# Designing a minibinder for a phage tail assembly chaperone

The target is a phage tail assembly chaperone from the Klebsiella/Raoultella group, or possibly one domain of it.

Target sequence: MRNQARIWPEGESFTYEVLIPTSEGPLPVEVTYVVPAFEVVVALWQNKEHEKTYPLFRQFIQGWSLEDKLTDNVFKAFLRAYPGTANKIMHGWQDICKAHLRKMSIFLLCRARPLTESEGRC

Starting binder: NPRPSARDLLQFAQLAFRFVAIRKFHREFFGGDEDEEEEDEEILALIFSIIRDLLKDDSISPEEREEVLRFLAKIRSAL

In silico complex, binder last:
Amino acid sequence: MRNQARIWPEGESFTYEVLIPTSEGPLPVEVTYVVPAFEVVVALWQNKEHEKTYPLFRQFIQGWSLEDKLTDNVFKAFLRAYPGTANKIMHGWQDICKAHLRKMSIFLLCRARPLTESEGRC
Amino acid sequence: NPRPSARDLLQFAQLAFRFVAIRKFHREFFGGDEDEEEEDEEILALIFSIIRDLLKDDSISPEEREEVLRFLAKIRSAL
């Protein structure tokens, strides 16, 4: 009810439409994203073998508007059939997250830094 | 227009780290943009600045301080 501006808790989901490039033109797909556990984020940061990123990538996504059930095998097959998919999905997550961060940063920048510095140093 | 609480600042830093980590992963997977990499370095610096300010703040509760220390430990284990 109050404080809808606070950060998404782990496990919260949201949807965003991405346009998957196909030979017949862009295919609109609504992707259901999830805020990943912090441990998943740390694992992504540390991962040096790109072919092992797939299970971690799957942790961002809980669903999609396609009729096929979103399973690991279906998702892998889809990524191979449509090579632009992973990029579009990652951009969608970043766009939503950046918009939310921008809203929060305006609040924080207006009030936090000068008062903290003044109280701490002067 | 109230001042941000320690919890608000910590929640912002946690989301900011998620954003930077996912964007770094995306750059490594698909190639990167130098402007994004520079921006991410600035966001990381802001995250550490927030952590430092919270740890210097004598008014936060022991629970809040422990949450900040756990977050710092997790970030440092990643870097």

All structures and outcomes here come from computed predictions, not from measurements.

Trial 1. Applied to the starting binder, F25W is predicted to benefit binding. Phe25, in the binder's first helix, rests against target Leu44, Thr53 and Met90. Tryptophan keeps these partners and reaches target Phe57, so its larger ring probably fills this mostly hydrophobic patch better. F25W is carried forward.

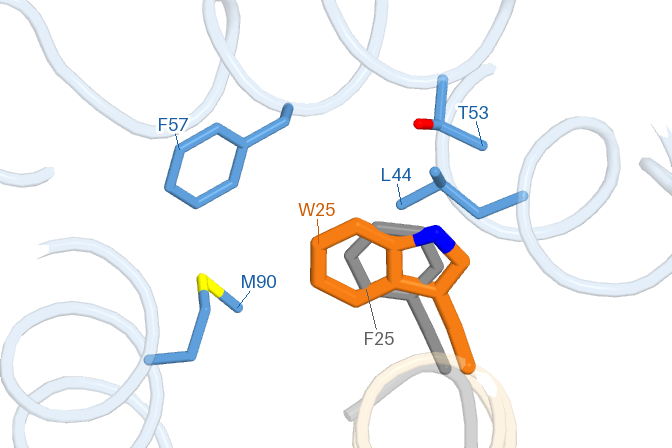
F25W beside target Leu44, Thr53, Phe57 and Met90, with the old side chain gray, the new one orange and target residues blue. Here and below, any dashes link polar atoms that lie close in one sampled model; some don't hold up in repeat predictions, and the text doesn't count them.

Trial 2. In the R18A variant, predicted recognition of the target is poorer. From the first helix, binder Arg18 forms a salt bridge with target Glu10, hydrogen-bonds to the Pro36 backbone and lies along Val35, Phe38 and Val41. Alanine touches only target Trp8 and Val41, and losing both polar links plausibly explains the decline. Arg18 stays.

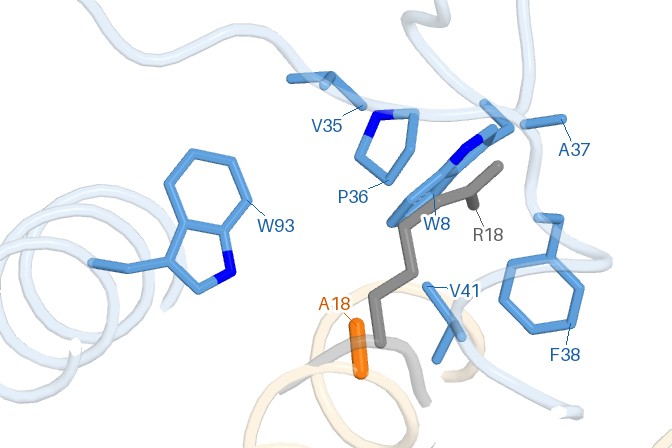
R18A with target Trp8, Val35, Pro36, Phe38 and Val41.

Trial 3. If the binder is given D8E, it is expected to bind better. Asp8, early in the binder's first helix, has no lasting partner. Glutamate forms a salt bridge with target Arg111, apparently because its extra methylene supplies the reach. D8E joins the running best.

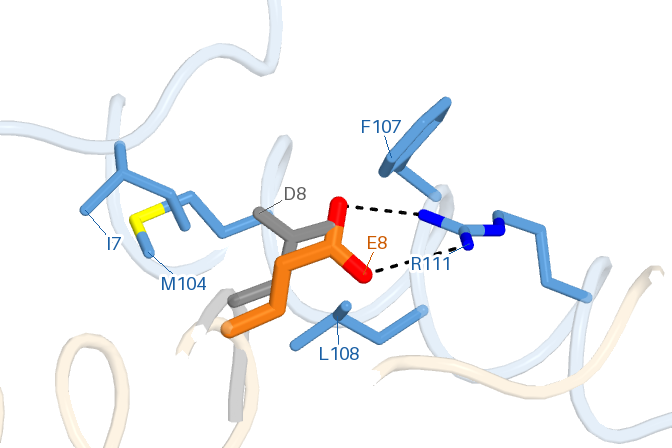
D8E with target Ile7, Leu108 and Arg111.

Trial 4. Together, F17D and L79Q are predicted to be detrimental to binding. Binder Phe17, in the first helix, covers target Phe38 and Trp45, and the binder's terminal Leu79 also meets Trp45. Neither polar replacement holds a contact, the binder shifts on the target, and its Arg18 loses the salt bridge. Uncovering the aromatic patch is a likely cause, though neither replacement is tested alone. Both are dropped.

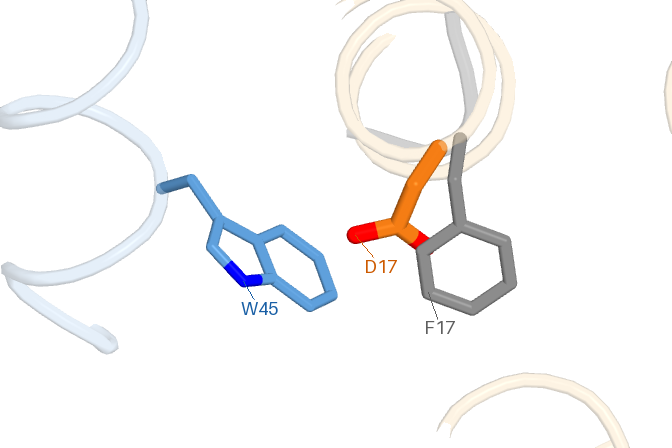
F17D near target Trp45, with the old binder laid onto the new pose.

Trial 5. In the variant with L15F, F19L and A78V, modelled recognition is about the same. In the first helix, binder Phe15 adds contacts with target His100 and Met104, while binder Leu19 falls short of target Leu101. In the third helix, binder Val78 adds packing against target Trp45. Gains and losses may cancel, and the running best is unchanged.

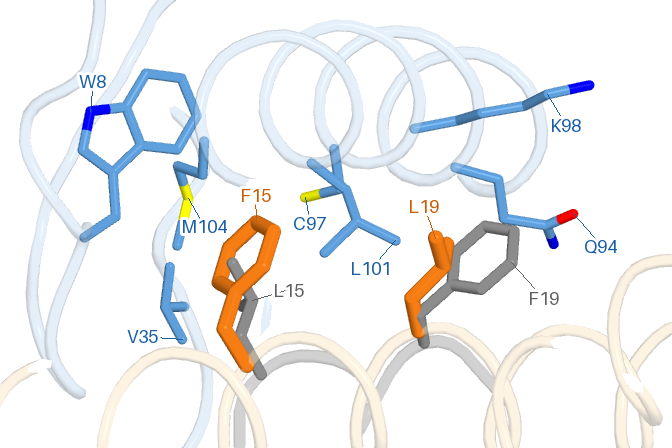
L15F and F19L with target Trp8, Cys97, Lys98, Leu101 and Met104.

Trial 6. Given R18P and L79K, the binder is expected to bind far worse. Proline gives up the links to target Glu10, Pro36 and Phe38, and may also distort the first helix. At the binder's end, lysine leaves target Trp45 and only grazes Gln46. Either could contribute, and neither is kept.

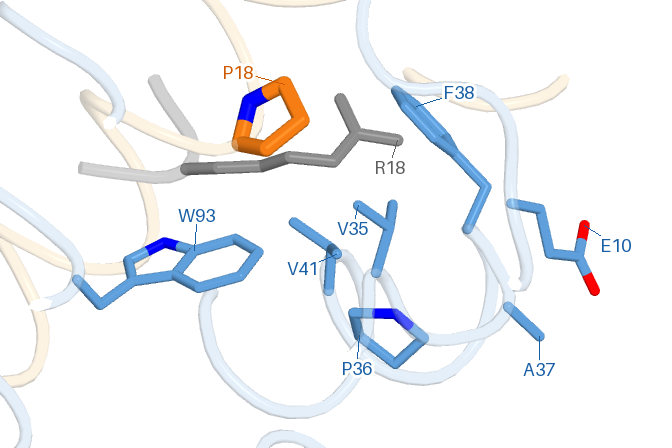
R18P with target Glu10, Pro36, Phe38 and Val41.

Trial 7. Applied to the running best, F29N is predicted to be neutral for binding. Binder Phe29, late in the first helix, touches target His50, whereas asparagine finds no stable partner. That ring contact seems to matter little. Phe29 stays.

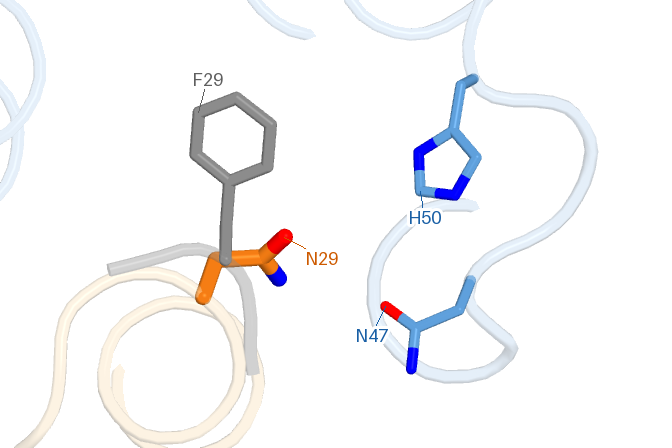
F29N with target Asn47 and His50.

Trial 8. In the variant with F12Y and L15F, computed recognition is better. Tyrosine keeps the old phenylalanine's contacts with target Leu101, Met104, Ser105 and Leu108, and adds Ile7 and Leu109. One helical turn away, binder Phe15 gains target Ile7 and His100 but loses Val35. The larger side chains probably cover this largely nonpolar surface more fully, though their shares cannot be separated. Both are carried forward.

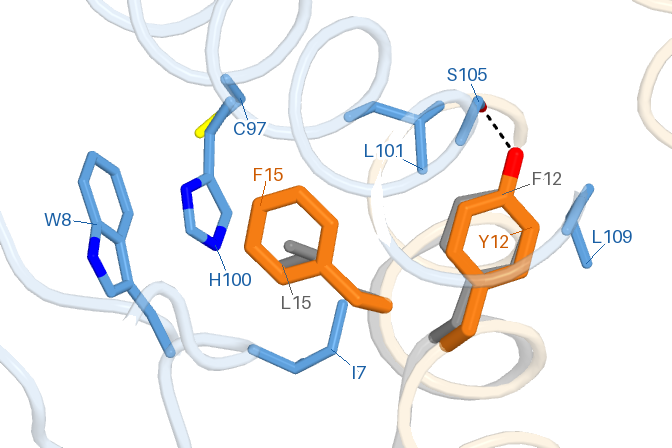
F12Y and L15F with target Ile7, Trp8, His100, Leu101, Ser105 and Leu109.

Trial 9. If the binder is given Y12I, it is predicted to bind far worse. Isoleucine retains target Ile7, Met104 and Leu108 but loses Leu101, Ser105 and Leu109, and the salt bridge from binder Glu8 also disappears. A short, branched side chain seems unable to span the target helix as the ring does. Tyr12 stays.

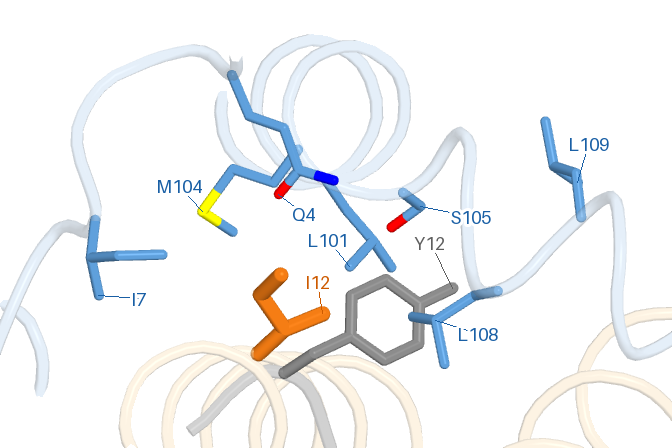
Y12I with target Ile7, Leu101, Met104, Ser105, Leu108 and Leu109.

Trial 10. The pair E8Y and S77N is predicted to harm binding. Tyrosine trades the salt bridge to target Arg111 and contact with Leu108 for packing against Ala5, Ile7 and Phe107, plus a hydrogen bond to the Ala5 backbone. In the third helix, binder Asn77 preserves the backbone hydrogen bond to target Gln46. The lost charge pair is therefore the likelier cause, although it is not isolated. Both replacements are dropped.

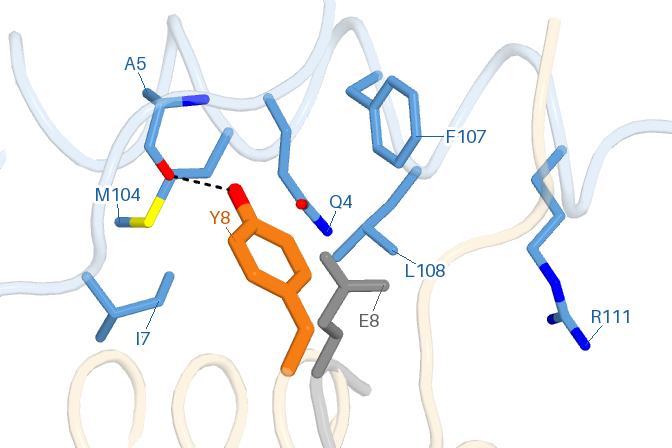
E8Y with target Ala5, Ile7, Phe107, Leu108 and Arg111.

Trial 11. In the P4M variant, predicted recognition is poorer. Pro4, in the binder's opening loop, nestles against target Leu108, Arg111 and Ala112, while methionine meets Phe107 and Leu108. Proline's rigid ring may help seat the loop on the target helix. Pro4 stays.

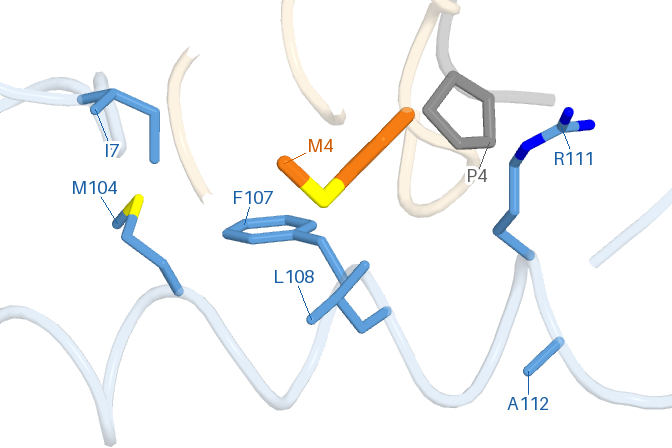
P4M with target Phe107, Leu108, Arg111 and Ala112.

Trial 12. Given F29D and F30Y, the binder is expected to bind about as well as before. Aspartate loses contact with target Lys48 but hydrogen-bonds to His50. The neighbouring tyrosine keeps target Asn87 and gives up His50 and Ala86. This end of the first helix again appears tolerant, and the running best is unchanged.

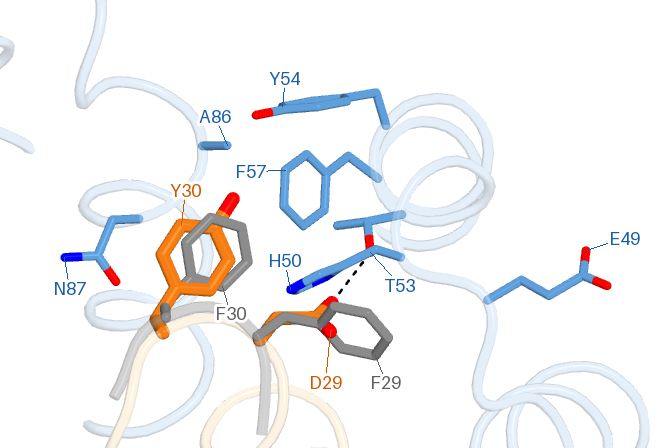
F29D and F30Y with target His50, Ala86 and Asn87.

Trial 13. Applied together, N1S, K24I and A78V are predicted to benefit binding. The binder's first residue still only brushes target Arg111. Binder Ile24, in the first helix, meets target Trp45 as lysine did, but without a charge. Binder Val78 keeps target Val42 and packs against Trp45 in place of a backbone hydrogen bond. A more hydrophobic setting for that tryptophan may help, but no single replacement can be credited, and A78V was also part of neutral trial 5. All three are carried forward.

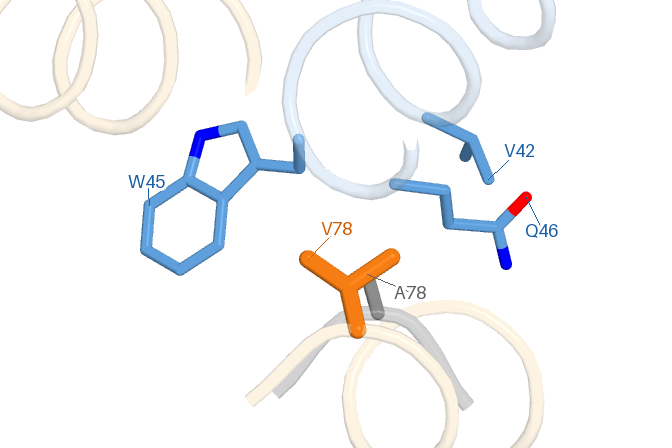
A78V with target Val42, Trp45 and Gln46.

Trial 14. In the variant with R18K, K74Y and V78H, modelled recognition is poorer. Binder Lys18 keeps the hydrogen bond to target Pro36 but not the salt bridge to Glu10. In the third helix, tyrosine gains target Val42 but forfeits the salt bridge to target Glu39, and histidine loses target Trp45. Any of these losses could matter, and none of the replacements is kept.

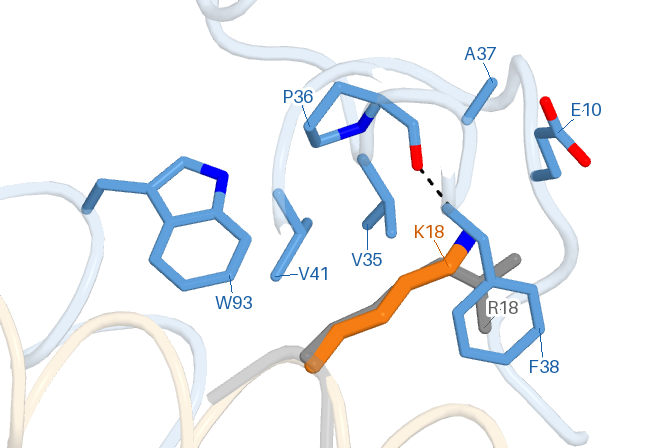
R18K with target Glu10, Val35, Pro36, Phe38 and Val41.

Trial 15. If the binder is given I22S, it is expected to bind worse. Binder Ile22, in the first helix, sits among target Val41, Phe60 and Trp93. Serine still touches Phe60 and hydrogen-bonds to Trp93, which apparently does not repay the lost nonpolar bulk. Ile22 stays.

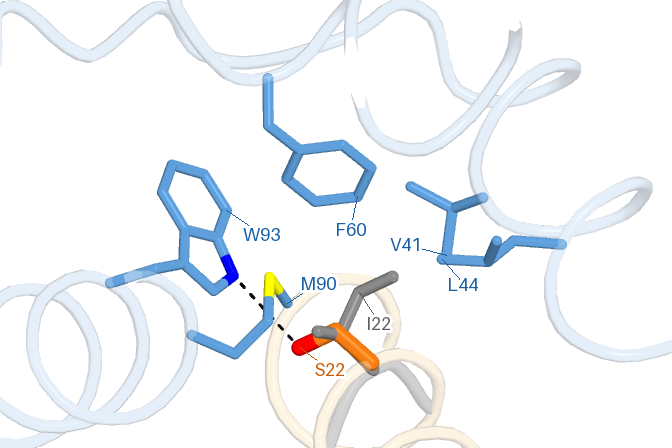
I22S with target Val41, Phe60 and Trp93.

Trial 16. Combined, F19M and F71P are predicted to be strongly detrimental to binding. Binder Phe19 lies across target Gln94, Cys97, Lys98 and Leu101, of which methionine keeps only Cys97. Binder Pro71 still touches target Phe38 but may disrupt the third helix. Lost packing and a strained helix are both plausible causes, and both replacements are dropped.

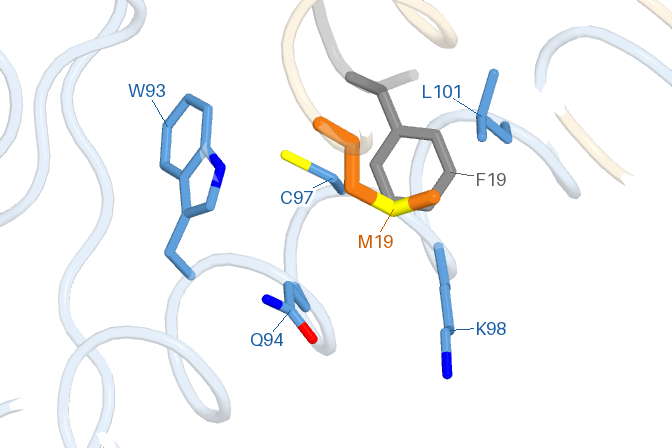
F19M with target Gln94, Cys97, Lys98 and Leu101.

Trial 17. In the Q11G variant, computed recognition is poorer. Binder Gln11 leans on target Ile7, whereas glycine only skims Trp8. Binder Tyr12 and Phe15 also lose target Ile7, suggesting that glutamine helps hold this target loop or that glycine loosens the first helix. Gln11 stays.

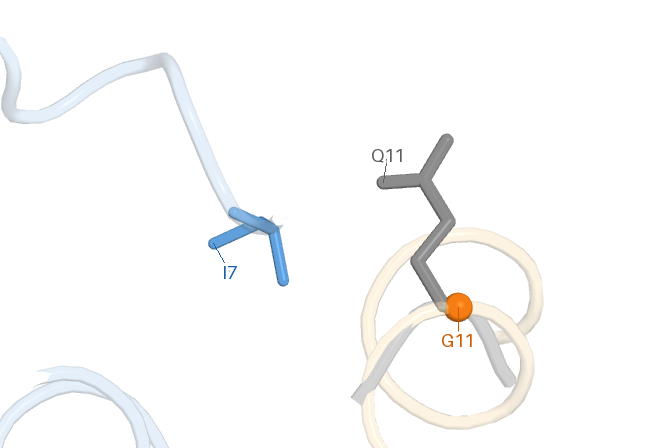
Q11G with target Ile7.

The overall best design comes from trial 13 and carries N1S, D8E, F12Y, L15F, K24I, F25W and A78V. It is predicted to bind far better than the start, and its interface is modelled with confidence.

Final binder: SPRPSARELLQYAQFAFRFVAIRIWHREFFGGDEDEEEEDEEILALIFSIIRDLLKDDSISPEEREEVLRFLAKIRSVL

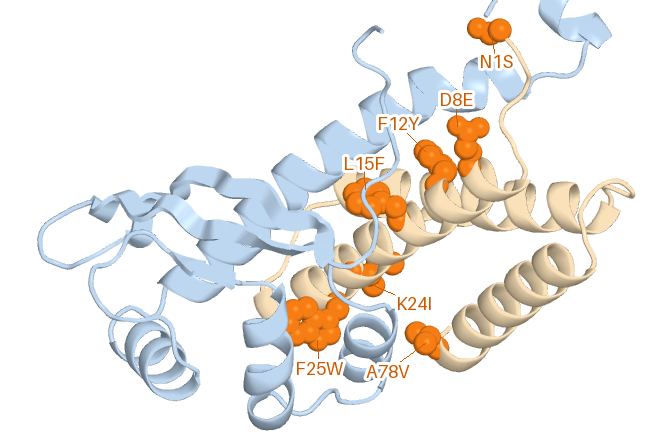
The final complex, with the target pale blue, the binder pale orange and side chains that differ from the start as orange spheres.

The predictions favor a binder whose first helix carries most of the interface through large side chains. These are aromatic rings at binder positions 12, 15 and 19 along the target helix around Leu101, isoleucine at 22 against target Phe60 and Trp93, and tryptophan at 25 beside target Leu44. They also favor nonpolar cover for target Phe38 and Trp45 from binder positions 17, 24, 71, 78 and 79, although that evidence comes from combined replacements.

Around this core, the favored design pairs binder Glu8 with target Arg111, binder Arg18 with target Glu10 and, less certainly, binder Lys74 with target Glu39. It retains Pro4 and Gln11, while its positions 29 and 30 tolerate the changes tried. The predictions argue against shrinking core side chains or making them polar, trading salt bridges for extra packing, and placing proline or glycine within the helices.